User: The target is a bacterial Hfq-related domain-containing protein: MATTDFDTSLPSIRQVQNLIKQAAVVEFKLVTGDLLTGKVLWQDPGCVCIADENNQQTTIWKQAIAYFKPKV
The starting binder is a nanobody, numbered sequentially along its chain: QVQLQESGGGLVQAGSSLRLACAATGSDIDVIEMGWYRQAPGKQRGMVAIITKSGVIAYADSVKGRFTISRDNAKNTVYLQMNSLKPEDTATYYCHALVLYDRGGRYEAPNYWGQGTQVTVSS

Predicted structure:
């Protein structure tokens, strides 16, 4: 059982955990309309951090995410 | 704690080949991705080729068909076979790795970089 702030039994948390483990490239659609692409380096209860193809890191507040999907 | 050591760079003539190697060392490390980036003077560092632990590969368009990446998961070593080298391939080549840590069920995959190895291709 994860801490009270980070519950790995939740499917959404597990999905991002697996994406980190696989070094998957992921597209994030933000509620602002922006599309960000990168590999997920870490997540916590409120954020995910991605690195783009140039290894520039962006921390995204989870509440700002409309959806995400692995890039095939 | 994690260290990347590149080797195999040098000065060669156009049309020649080189093979780069990079070993990731550290205690009980899980290297989920390795790859090569390069930086020429006055330019930003850019991806050349990457390979995941599961074997998923990506190349920059400028090197497709000429460069081949491979890895030995048991040795945490990545190789870059560079064929048909051109003067525009001249750059410092940096080894890159993503290392997975499991911190109480929370995964993190920080980046690590090598010191770089110079590849110079003369016409």
């Amino acid at each position: 059982m994860a801490t009270t702030d980070f519950d790995t039994s939740l499917p959404s948390i597990r999905q991002v955990q697996n994406l980190i483990k696989q070094a998957a490239v992921v597209e994030f659609k933000l509620v602002t309309g922006d599309l960000l692409t990168g590999k997920v380096l870490w997540q916590d209860p409120g954020c995910v951090c991605i690195a783009d193809e140039n290894n520039q890191q962006t921390t995204i507040w989870k509440q700002a995410i409309a959806y995400f999907k692995p890039k095939v | 704690q994690v260290q990347l050591q590149e080797s195999g760079g040098g000065l060669v003539q156009a049309g020649s080949s080189l093979r780069l190697a990079c070993a990731a060392t550290g205690s009980d490390i899980d290297v989920i991705e390795m790859g090569w980036y390069r930086q020429a003077p006055g330019k930003q560092r850019g991806m050349v080729a990457i390979i995941t632990k599961s074997g998923v590969i990506a190349y920059a368009d400028s090197v497709k068909g000429r460069f081949t990446i491979s890895r030995d998961n048991a040795k945490n070593t990545v190789y870059l076979q560079m064929n048909s080298l051109k003067p525009e391939d001249t750059a410092t080549y940096y080894c890159h790795a993503l290392v997975l840590y499991d911190r109480g069920g929370r995964y993190e995959a920080p980046n690590y970089w090598g010191q770089g190895t110079q590849v110079t291709v003369s016409s």
How does it sit?

Expert: All structures and binding outcomes here are computer predictions, not measurements. CDR3 makes most of the contacts. The backbones of binder G105 and Y107 hydrogen-bond to target Q17, and Y107 lies against Q17, I20 and K21 in a helix. Binder L100 also meets K21, R106 touches target F6 and D44, E108 rests on target W42, and A109 pairs backbones with target L41. In CDR1, I32 touches target A23 and E33 forms a salt bridge with target K39. Binder H96 and W113 meet target N55.

User: Each trial changes the best binder so far, the working design. Is I to L at position 32 predicted to disrupt association?

Expert: Yes, severely. I32 rests against target A23, but with leucine the binder has no reliable placement. The two residues differ only in where they branch, so shape may matter here.

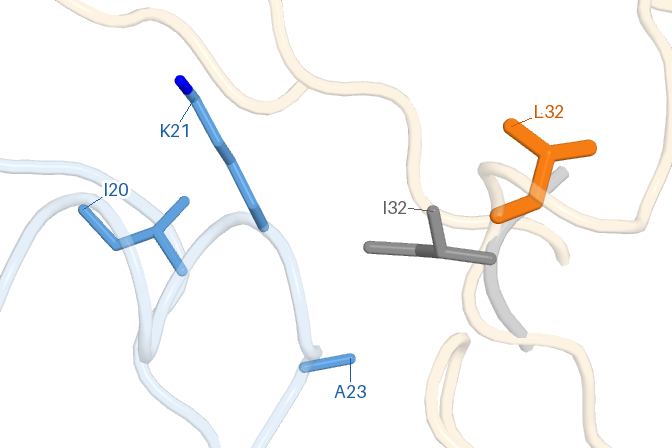
I to L at position 32 beside target I20, K21 and A23, with the old side chain gray, the new one orange and target residues blue. The close-ups each come from a single predicted structure, whose polar contacts are dashed; the text counts only contacts that most of the models share.

User: Is the variant with A to R at position 58 a stronger predicted binder?

Expert: Yes, it is predicted to be stronger. In CDR2, alanine makes no lasting contact, whereas the long, positive arginine reaches target E53 for a salt bridge, a plausible source of the gain. Binder Y37 also meets target N54, and binder L98 meets target K39. R58 joins the working design.

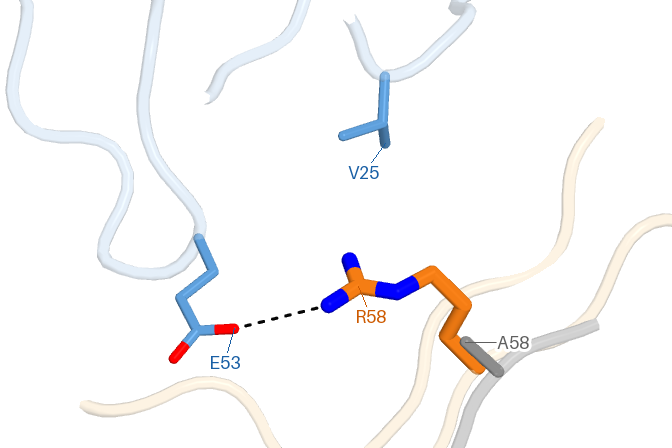
A to R at position 58, with target V25 and E53.

User: How does E to P at position 108 rate for predicted affinity?

Expert: Strongly negative, most likely. E108 in CDR3 lies against target W42, and with proline no dependable pose emerges. Proline's ring restricts the backbone, which may disturb the pairing of neighboring A109 with target L41.

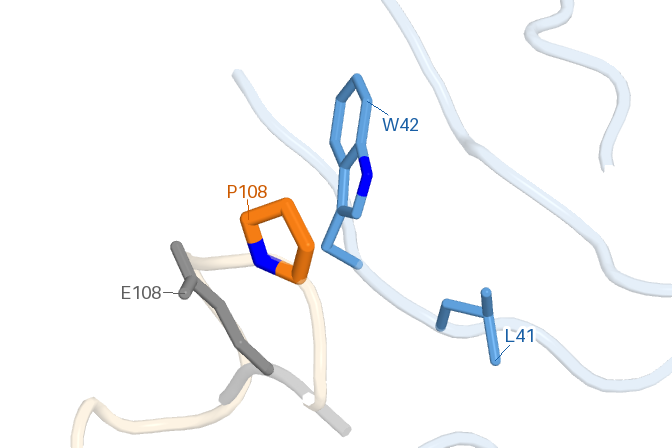
E to P at position 108, overlaid on the earlier design's pose, with target L41 and W42.

User: What does Y to Q at position 107 do to target engagement?

Expert: Engagement is probably much weaker. Glutamine still touches target Q17 and K21, but loses tyrosine's contact with I20 and the backbone hydrogen bond to Q17. The Y37 and L98 contacts go too. A broad aromatic ring seems to cover this helix better than a flexible polar chain.

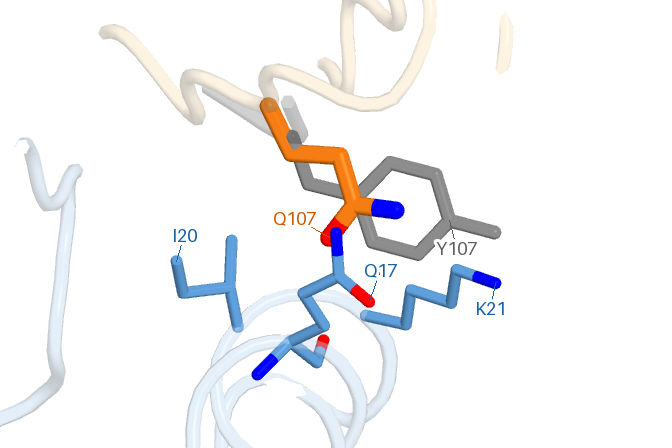
Y to Q at position 107, with target Q17, I20 and K21.

User: Is L to E at position 100 expected to disrupt association?

Expert: Yes, badly. L100 in CDR3 leans on target K21, and the glutamate variant finds no convincing pose. An acid beside a lysine looks attractive, but lysine also has a long hydrocarbon stem, which may be what leucine uses.

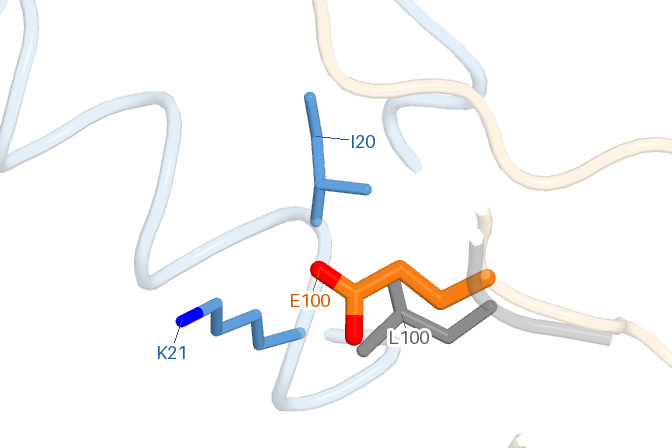
L to E at position 100, with target I20 and K21.

User: Does N to Q at position 111 make a stronger predicted binder?

Expert: Yes, predicted binding is stronger. N111 in CDR3 already hydrogen-bonds to target N55. Glutamine, one carbon longer, bonds to that residue's backbone and nestles against it. Binder Y37 leaves target N54 to touch and hydrogen-bond with N55, and H96 touches N55 too. This cluster may explain the gain, and Q111 is carried forward.

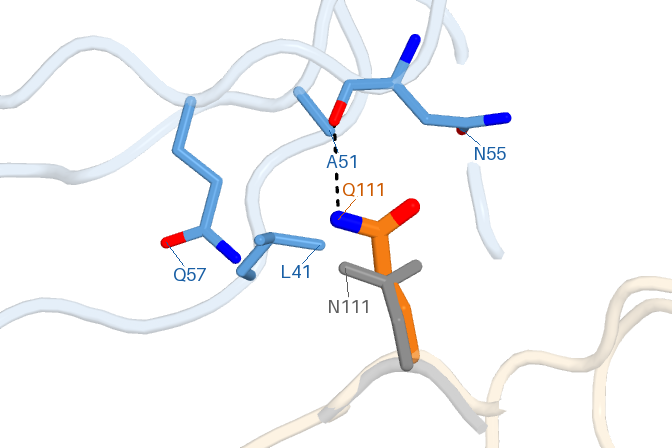
N to Q at position 111, with target L41, A51, N55 and Q57.

User: How would you rate A to I at position 109 for predicted affinity?

Expert: Negative, most likely. Isoleucine keeps alanine's backbone bond to target L41 and adds contacts with I20, A23, V40 and L41. However, binder I32 loses target A23, and binder E33 and L98 no longer lie against target K39. The extra bulk appears to displace other parts of the binder.

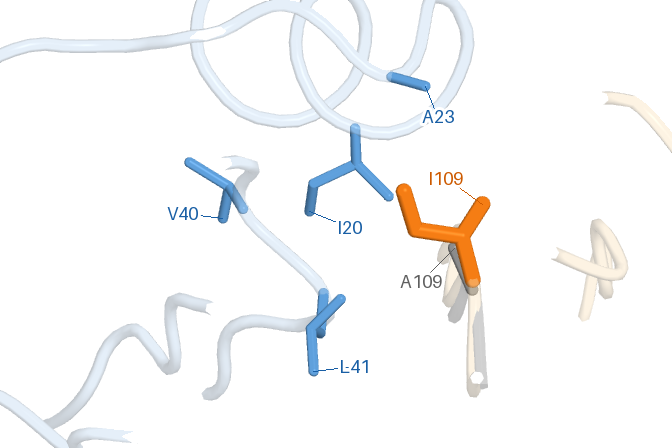
A to I at position 109, with target I20, A23, V40 and L41.

User: With R58 and Q111 present, what does I to L at position 32 do to engagement?

Expert: Probably much weaker engagement again. Isoleucine touches target A23, while the leucine variant has no trustworthy pose. The changes elsewhere do not appear to relax this position's demands.

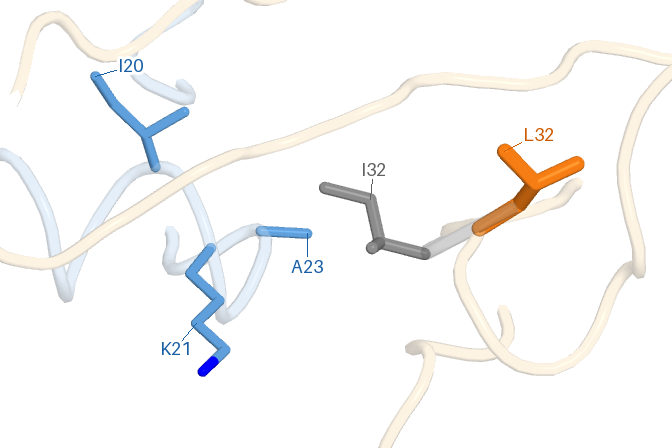
I to L at position 32, overlaid on the earlier design's pose, with target I20, K21 and A23.

User: Is P to H at position 110 predicted to disrupt association?

Expert: No, it is predicted to promote it. Neither residue makes steady contact with the target, but the CDR3 neighbor A109 now rests against target L41 as well as bonding to it. Removing proline's constraint may let the loop settle closer. H110 enters the working design.

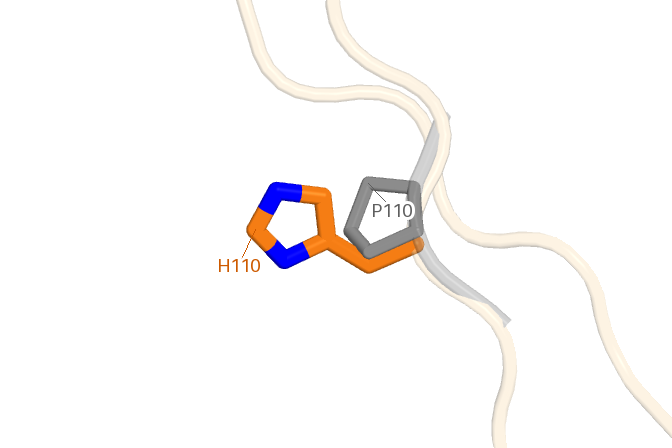
P to H at position 110, with no target residue near enough to draw.

User: Is the variant with Q to A at position 111 a stronger predicted binder?

Expert: No, it is predicted to be about equivalent. Alanine gives up glutamine's hydrogen bond and contact with target N55, while binder H96 gains a hydrogen bond to N55, perhaps compensating. Glutamine's own bond therefore seems dispensable here. The working design keeps Q111.

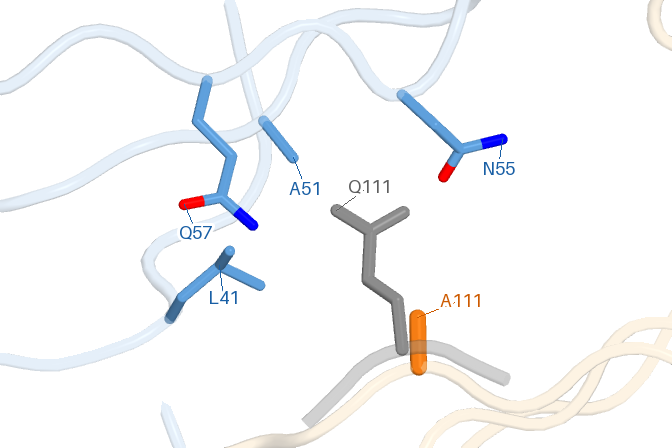
Q to A at position 111, with target L41, A51, N55 and Q57.

User: Is V to T at position 56 positive, negative or null for predicted affinity?

Expert: Null, most likely. Neither residue at this CDR2 position holds on to the target, so exchanging a methyl group for a hydroxyl presumably matters little. V56 stays.

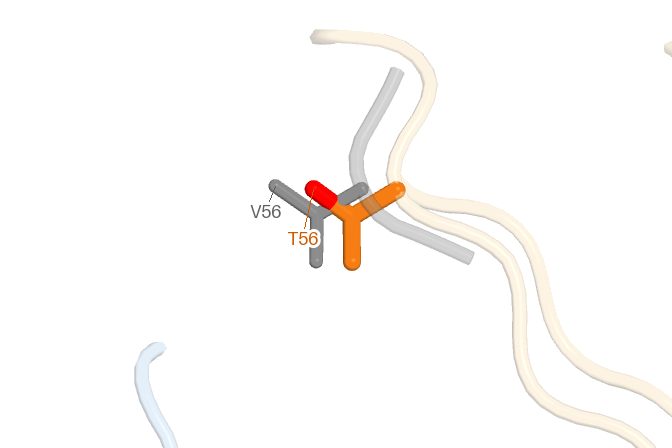
V to T at position 56, with no target residue near enough to draw.

User: What follows for engagement from I to F at position 32?

Expert: It is probably far weaker. Phenylalanine keeps the contact with target A23 and reaches K21, and binder H96 gains its hydrogen bond to target N55. But binder E33 and L98 no longer rest on target K39, nor Y107 on target Q17. The ring may be too bulky to let those regions seat together.

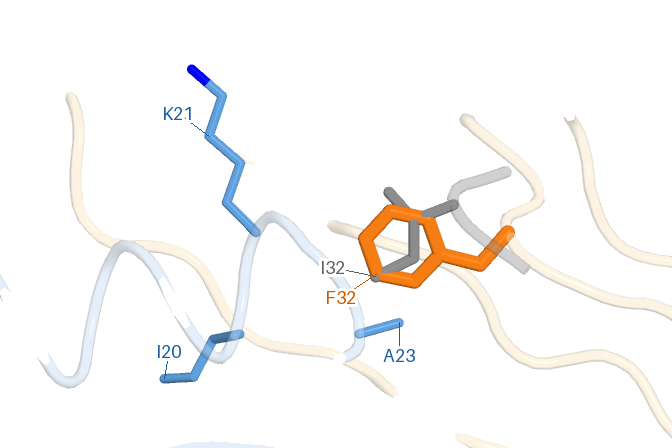
I to F at position 32, with target I20, K21 and A23.

User: Is I to M at position 32 expected to disrupt association?

Expert: Yes, disruption is predicted. Methionine leaves target A23 and only grazes K21. The H96 bond appears, but E33 and L98 slip from target K39, and binder G105 loses its bond to target Q17. Hydrophobicity alone seems insufficient without isoleucine's compact shape.

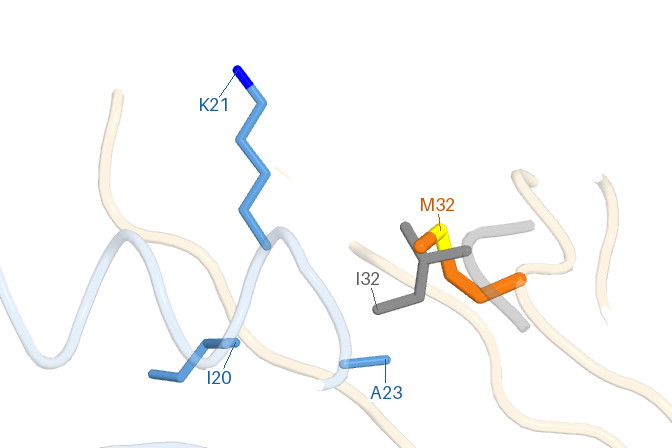
I to M at position 32, with target I20, K21 and A23.

User: Does Q to H at position 111 give a stronger predicted binder?

Expert: No, a weaker one is predicted. Histidine touches target L41 and N55 but loses glutamine's bond to the N55 backbone. Since alanine loses that bond without harm, the explanation may be an awkward fit for the ring, or the absence of a compensating bond from H96.

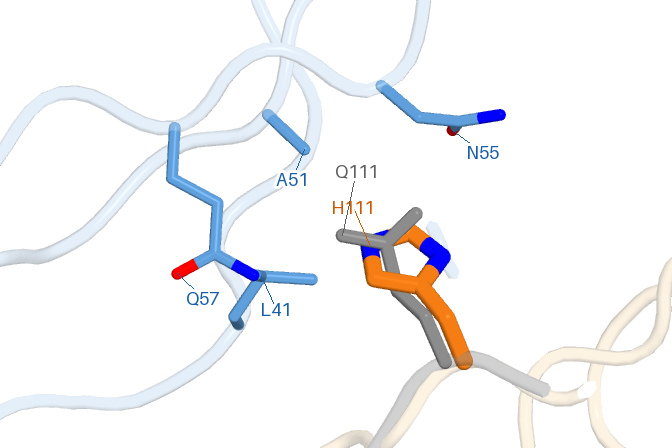
Q to H at position 111, with target L41, A51, N55 and Q57.

User: How does I to E at position 32 rate for predicted affinity?

Expert: Very negative, most likely. Glutamate merely brushes target A23, whose methyl group offers nothing to a charge. As with methionine, the H96 bond forms, while E33 and L98 slip from target K39 and G105 loses target Q17. Once more, isoleucine's fit seems to support contacts beyond its own.

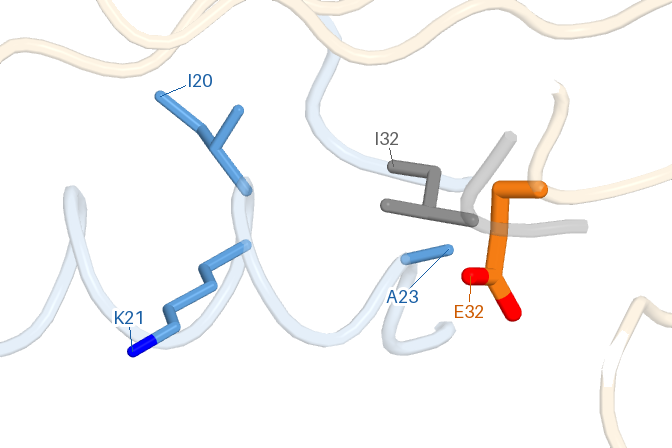
I to E at position 32, with target I20, K21 and A23.

User: What is the consequence of L to S at position 98 for engagement?

Expert: Probably little or no change. Leucine in CDR3 lies along target K39, which the small serine scarcely reaches. Binder Q111 loses its hold on target N55, while H96 gains a hydrogen bond there. Leucine's contact appears expendable, though the working design retains it.

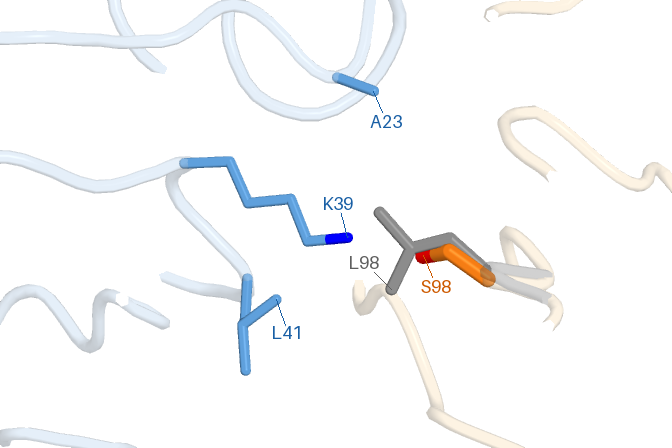
L to S at position 98, with target A23, K39 and L41.

User: Which design is best overall?

Expert: The one carrying A to R at position 58, N to Q at position 111 and P to H at position 110: QVQLQESGGGLVQAGSSLRLACAATGSDIDVIEMGWYRQAPGKQRGMVAIITKSGVIRYADSVKGRFTISRDNAKNTVYLQMNSLKPEDTATYYCHALVLYDRGGRYEAHQYWGQGTQVTVSS

It is predicted to bind far better than the start, with a confidently modelled interface. In this model R58 no longer shows its salt bridge with target E53 and sits near the like-charged target K39, so the reason for its benefit is uncertain.

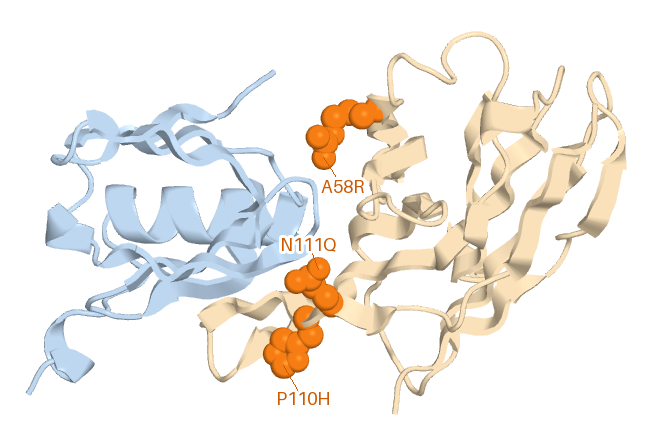
The whole final complex, with the target pale blue, the binder pale orange and side chains that differ from the start as orange spheres.

User: What does this target want from a binder?

Expert: The predictions favor isoleucine at binder position 32 against target A23, and hydrophobic L100 and aromatic Y107 against the target helix around I20 and K21. They favor an unkinked backbone through E108 and a small residue at 109, pairing with target L41, with histidine over proline at 110. Arginine is preferred to alanine at 58. Near target N55, glutamine or alanine serves at 111, alongside binder Y37 and H96. The E33 salt bridge to target K39 remains in the final design, though it is not tested directly. Threonine at 56 and serine at 98 are tolerated.

The predictions argue against leucine, methionine, phenylalanine or glutamate at 32, glutamate at 100, glutamine at 107, proline at 108, isoleucine at 109 and histidine at 111. Extra local contacts do not seem to pay when they unseat the rest of the interface.